# Shaping a minibinder for an EF-hand protein

The binder covers a mostly helical surface, part nonpolar and part charged, on an EF-hand domain-containing protein from Cyanobacteriota.

Target sequence: MTPEDFLSSSAWIVRMKTYFKLMDVNGDGVLSLSDYETIADRFVKLQGNSSNYEVIRTLFHDLFQYIIAGGGAVDANTMIGEEEFITNAAKAVTVLESSLEVGRQKNEVFFDLIDTDDSGQISREEYRKYLAIYSGEDQPERADKAFNSLDTDGDGSITRAEFIEGHMGYWFTLPSDQTDGPLPYGSLIDA

Starting minibinder, 63 residues: QSRLEEYEPVVVKTKSGEKVKISDLSDEEKEELEELYDEYSDSDDPFGKLLFLFKMIRFIKNR

All structures and binding effects here come from computation, not measurement. Each design is made from the best one so far, called the parent, and compared with it.

## Design 1

V10H with K61R would impair recognition of the target. True?

Not true; predicted recognition improves, and this becomes the parent. In a binder loop, H10 keeps valine's contact with target V55, reaches E54 and hydrogen-bonds to T58. On the binder's second helix, R61 keeps the salt bridge to target D118 and adds one to D112. Either substitution could explain the gain.

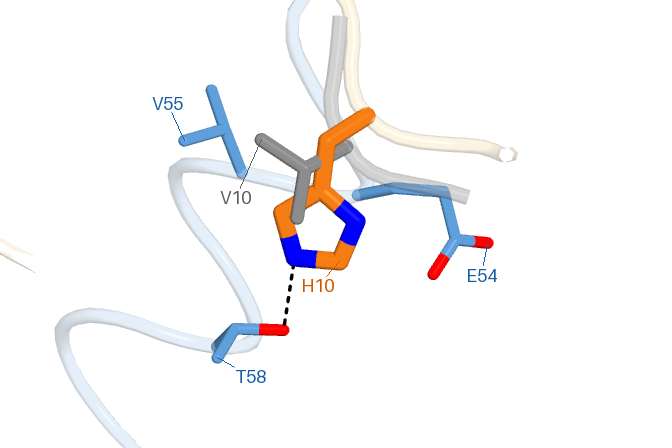
V10H beside target E54, V55 and T58, with the old side chain gray, the new one orange and target residues blue. Only one of the repeated predictions is pictured each time, with dashes for its possible hydrogen bonds; the text counts only contacts that most of the models share.

## Design 2

Is H10F with F47D harmful or helpful?

Harmful, the prediction says, so the parent stays. Binder F10 keeps histidine's neighbors but loses the hydrogen bond. The loop residue F47 lies among target Y66, I67, A92, V95, S99 and V102, whereas aspartate only grazes S98 and V102. A charge probably suits this largely nonpolar patch poorly.

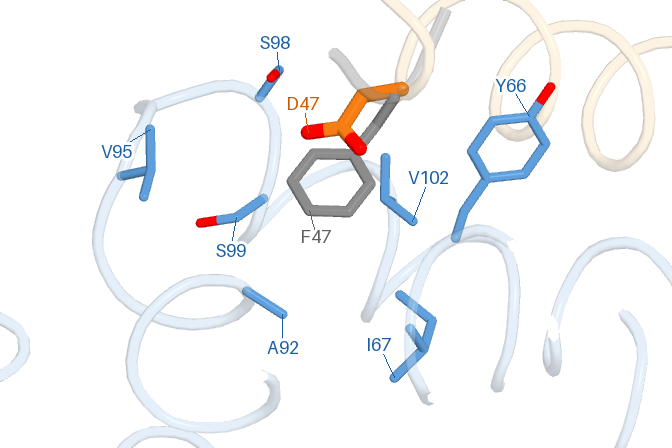
F47D with target Y66, I67, A92, V95 and V102.

## Design 3

With P46Y and L53Q, would the binder hold on more firmly?

No, its predicted hold is far weaker. Binder Y46 reaches target G71, but glutamine at helix position 53 keeps only L59 of leucine's target partners T58, L59 and D62. Lost nonpolar packing may outweigh the new loop contact.

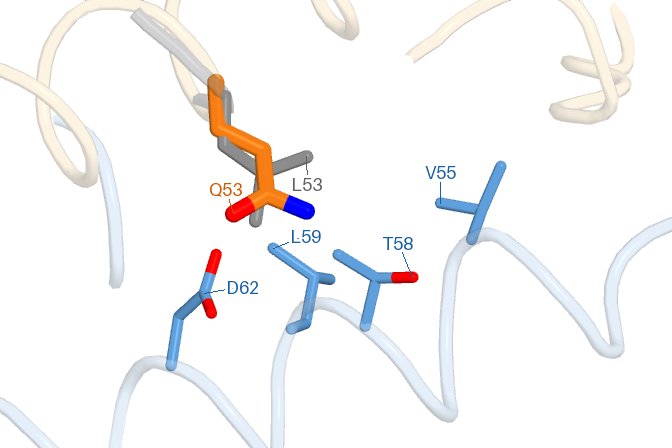
L53Q with target V55, T58, L59 and D62.

## Design 4

H10T with L50F would impair recognition. True?

True, and severely, by prediction. In the parent, helix residue L50 nestles against target D62, L63, Y66, I67 and V102. A ring may crowd that site, and threonine may fall short of target T58, but the variant has no reliable pose to check.

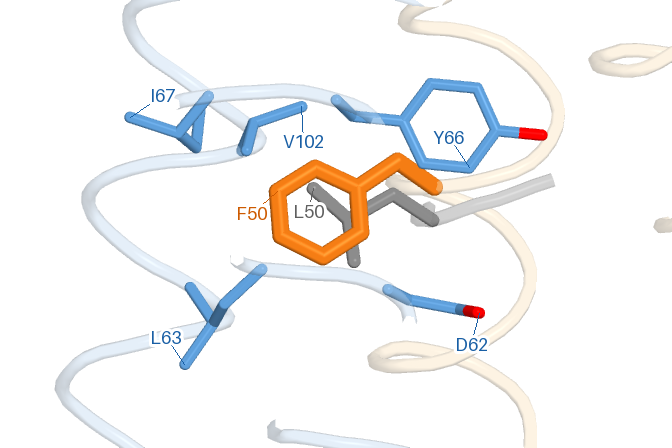
L50F with target D62, L63, Y66, I67 and V102.

## Design 5

Does V11S with L50W help or harm?

It does great harm to predicted binding. Binder S11 trades packing against target S51 for a hydrogen bond to its backbone. W50 keeps leucine's partners, but binder F47, K49 and L53 lose target I67, Y66 and D62, respectively. The bulky ring may push its neighbors off the surface.

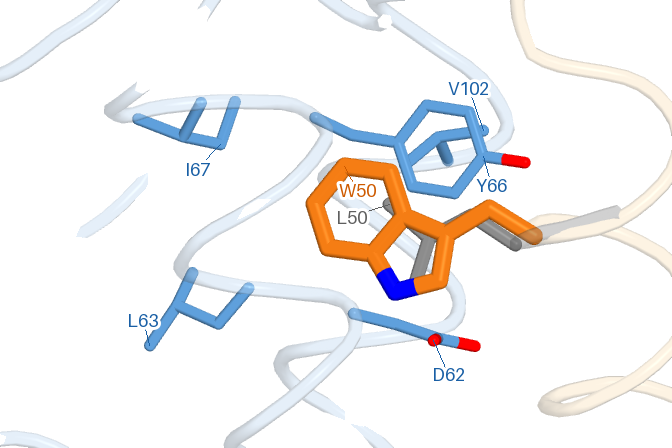
L50W with target D62, L63, Y66, I67 and V102.

## Design 6

Would F47H, L51F and R58H give a firmer grip?

No, the computed grip is much looser. Binder H47 retains only target A92 and V95, and F51 only V102. Histidine at 58, shorter than arginine and mostly neutral, loses the hydrogen bond to target Q105 and the salt bridge to E108. Any of these losses could matter.

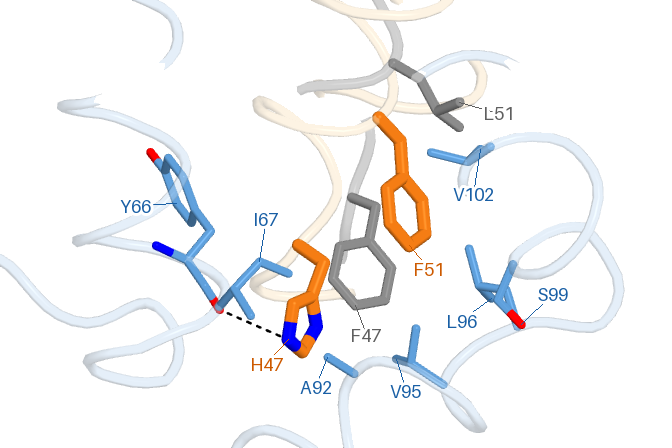
F47H and L51F with target I67, A92, V95 and V102.

## Design 7

F54W, I57Y and R58W would weaken recognition. Is that so?

Yes, predicted recognition falls sharply. All three parent residues meet target V109 from the second helix, where larger aromatic groups may not fit together. No dependable pose emerges, so crowding remains a guess.

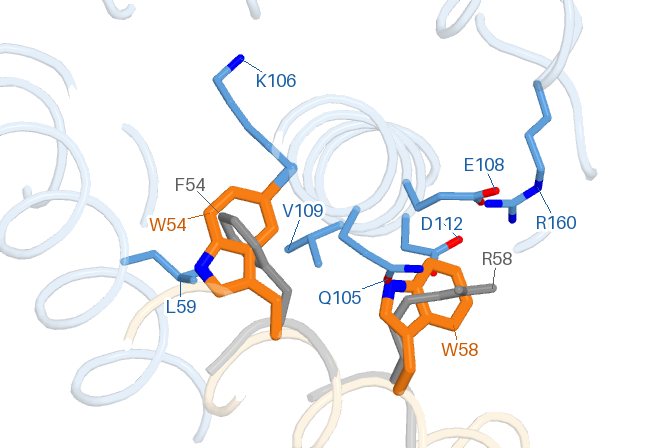
F54W and R58W with target L59, Q105, E108 and V109.

## Design 8

Are V11M, D45S and F54W together harmful or helpful?

Harmful, as modelled. Binder M11 only brushes target S51, and S45 loses aspartate's hydrogen bond to target S98. In a different pose, W54 leaves target L59, L63, Q105 and K106 and hydrogen-bonds to D112. Tryptophan may be too large for the original site.

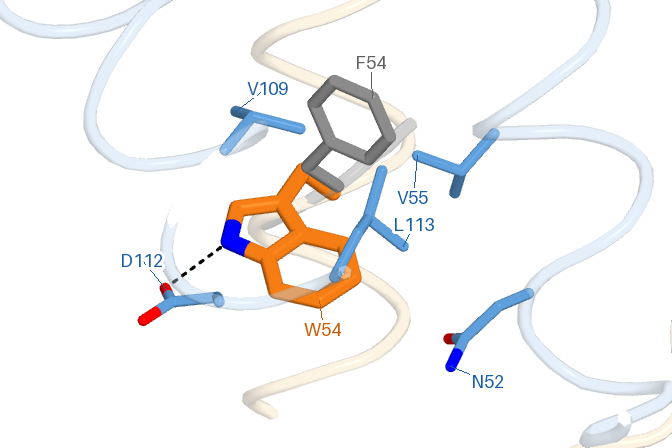
F54W with target V55, V109, D112 and L113, the old binder laid onto the new pose.

## Design 9

Given L50A and R58T, would the binder hold more tightly?

No, it is expected to hold far less tightly, and its placement is uncertain. Alanine presumably leaves a gap beside target L63 and I67, while threonine lacks arginine's reach and charge for target E108.

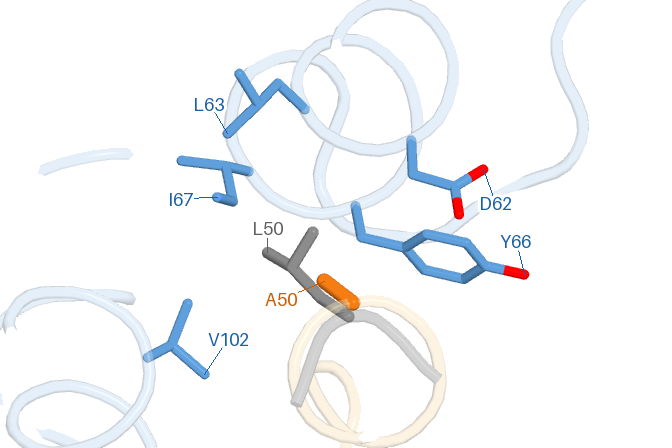
L50A with target D62, L63, Y66, I67 and V102.

## Design 10

P46A with F47R would impair recognition. True?

True; predicted recognition declines. Binder A46 makes little contact, much like proline. R47 hydrogen-bonds to target S99 but gives up I67, A92 and V95, and binder L50 also loses target I67. A polar bond seems a poor exchange for the ring's packing.

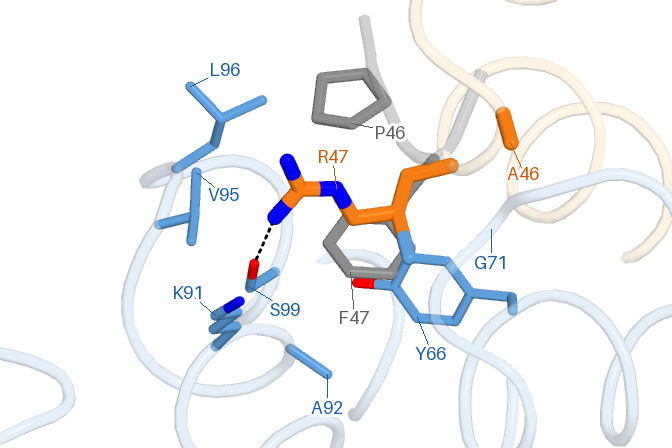
F47R and P46A with target Y66, G71, A92, V95 and S99.

## Design 11

Do H10K, K19L and I57E help or harm?

They harm predicted binding greatly, and the pose shifts. Binder K10 leaves target T58 for the backbone of S51, while L19 finds no lasting partner. Glutamate at 57 loses isoleucine's contacts with target V55 and V109, plausibly because valines offer a charge nothing to pair with.

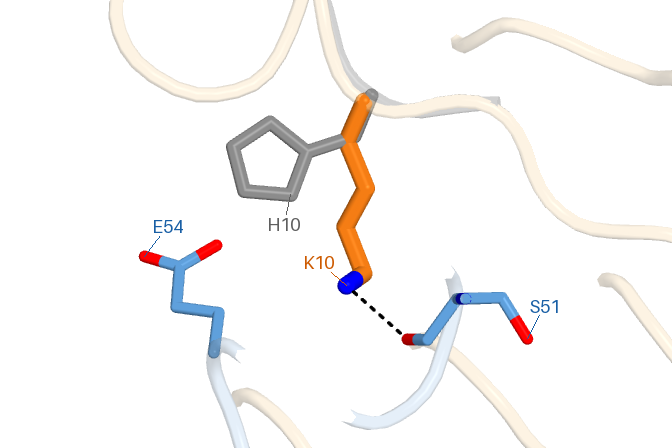
H10K with target S51 and E54, the old binder laid onto the new pose.

## Design 12

Would the binder hold more firmly with P9N and L51M?

Yes, more firmly by prediction, and both carry forward. Binder N9 skims target E54 as proline does. M51 keeps leucine's target partners E101, V102 and Q105, and binder F54 gains V102. Flexible methionine may let the helix settle, though the contacts explain little.

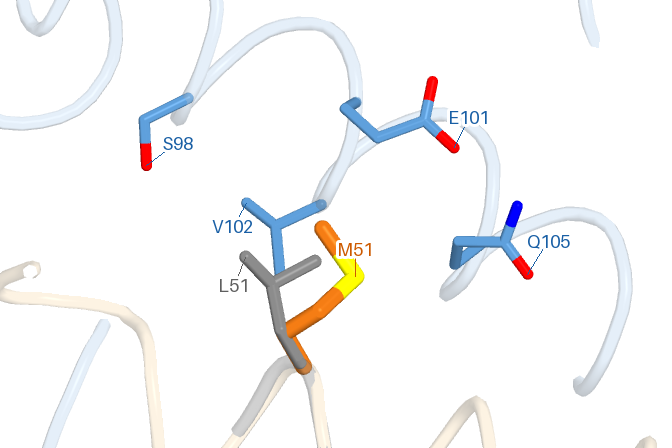
L51M with target S98, E101, V102 and Q105.

## Design 13

T14V with F47S would weaken recognition. Is that so?

Yes, computed recognition is much weaker. Binder position 14 has no stable contact either way. S47 hydrogen-bonds to target S98 but gives up the ring's nonpolar patch, and binder L50 loses target V102. That makes F47S the likelier cause.

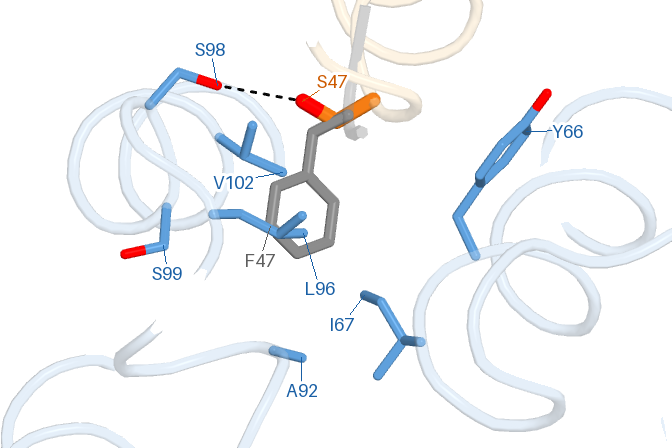
F47S with target I67, A92, S98 and V102.

## Design 14

Is the combination of K19N, D45E and F54L harmful or helpful?

Helpful, the prediction suggests, and it becomes the parent. On a binder strand, N19 hydrogen-bonds to target S51, where lysine only rests. E45 loses the bond to target S98. L54 keeps target Q105, K106 and V109 but drops L59 and V102, while binder K55 adds packing against target E101. With such mixed changes, the source of the gain is unclear.

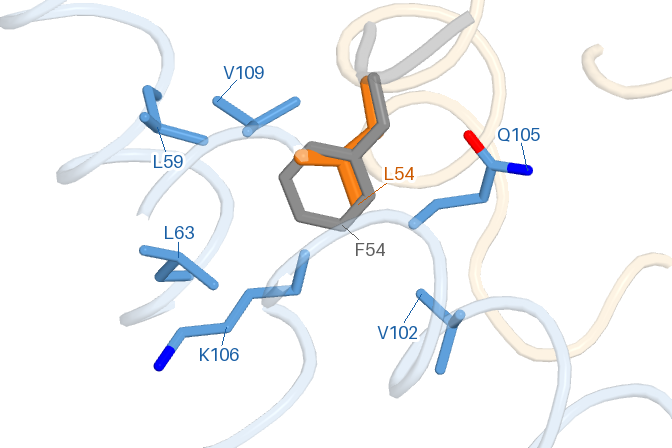
F54L with target L59, V102, Q105, K106 and V109.

## Design 15

Would V11Y, L50K and K55S tighten the binder's hold?

No, the predicted hold is far looser, with no trustworthy pose. Lysine at 50 would bring a charge beside target L63 and I67, and serine at 55 cannot keep the salt bridge to target E101. The effect of tyrosine at 11, next to target S51 in the parent, is unknown.

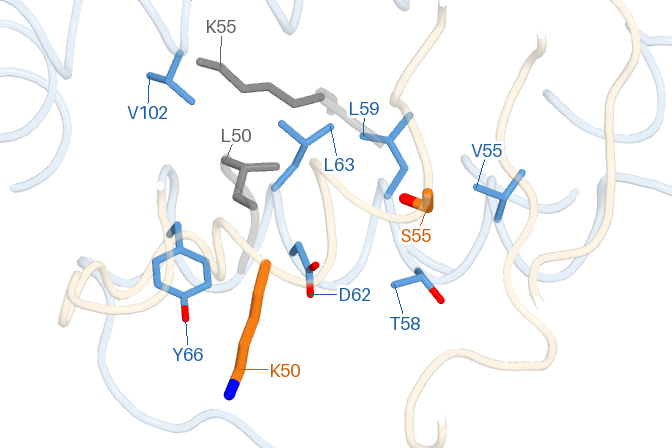
L50K and K55S with target D62, L63, Y66 and V102, the variant laid onto the parent's pose.

## Design 16

L53N with L54Y would impair recognition. True?

True; modelled recognition suffers badly, and the binder sits differently. Its N53 loses leucine's contact with target L59. Y54 leaves target Q105 and K106 and hydrogen-bonds to D112, as tryptophan does in design 8. Large rings bearing a hydrogen-bond donor may draw the helix out of place.

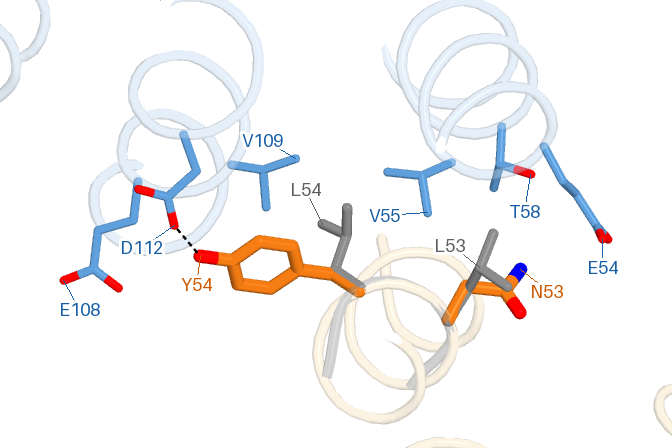
L54Y and L53N with target V55, T58, V109 and D112, the old binder laid onto the new pose.

## What does this target want from a binder?

Design 14 is the best overall, predicted to bind far better than the start. It carries P9N, V10H, K19N, D45E, L51M, F54L and K61R.

Final sequence: QSRLEEYENHVVKTKSGENVKISDLSDEEKEELEELYDEYSDSDEPFGKLMFLLKMIRFIRNR

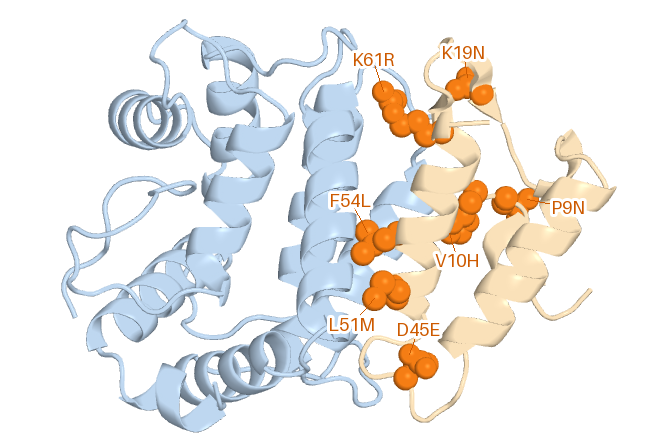
The final complex, target pale blue and binder pale orange, with side chains that differ from the start as orange spheres.

The predictions favor a nonpolar core on the binder's second helix and the loop before it. Phenylalanine at 47 covers target I67, A92 and V95, and leucine at 50 meets target L63, Y66 and V102. Medium-sized nonpolar side chains at binder positions 51, 53, 54 and 57 complete that face.

Around it, they favor matched polar groups: binder H10 and N19 hydrogen-bonding to target T58 and S51, binder R58 to target Q105, and positive charges at 55 and 61 facing target E101, D112 and D118.

They disfavor designs with polar or charged residues at 47, 53 or 57, a small, aromatic or charged residue at 50, tryptophan or tyrosine at 54, or no arginine at 58. Because every design changes several positions at once, each of these preferences is an inference.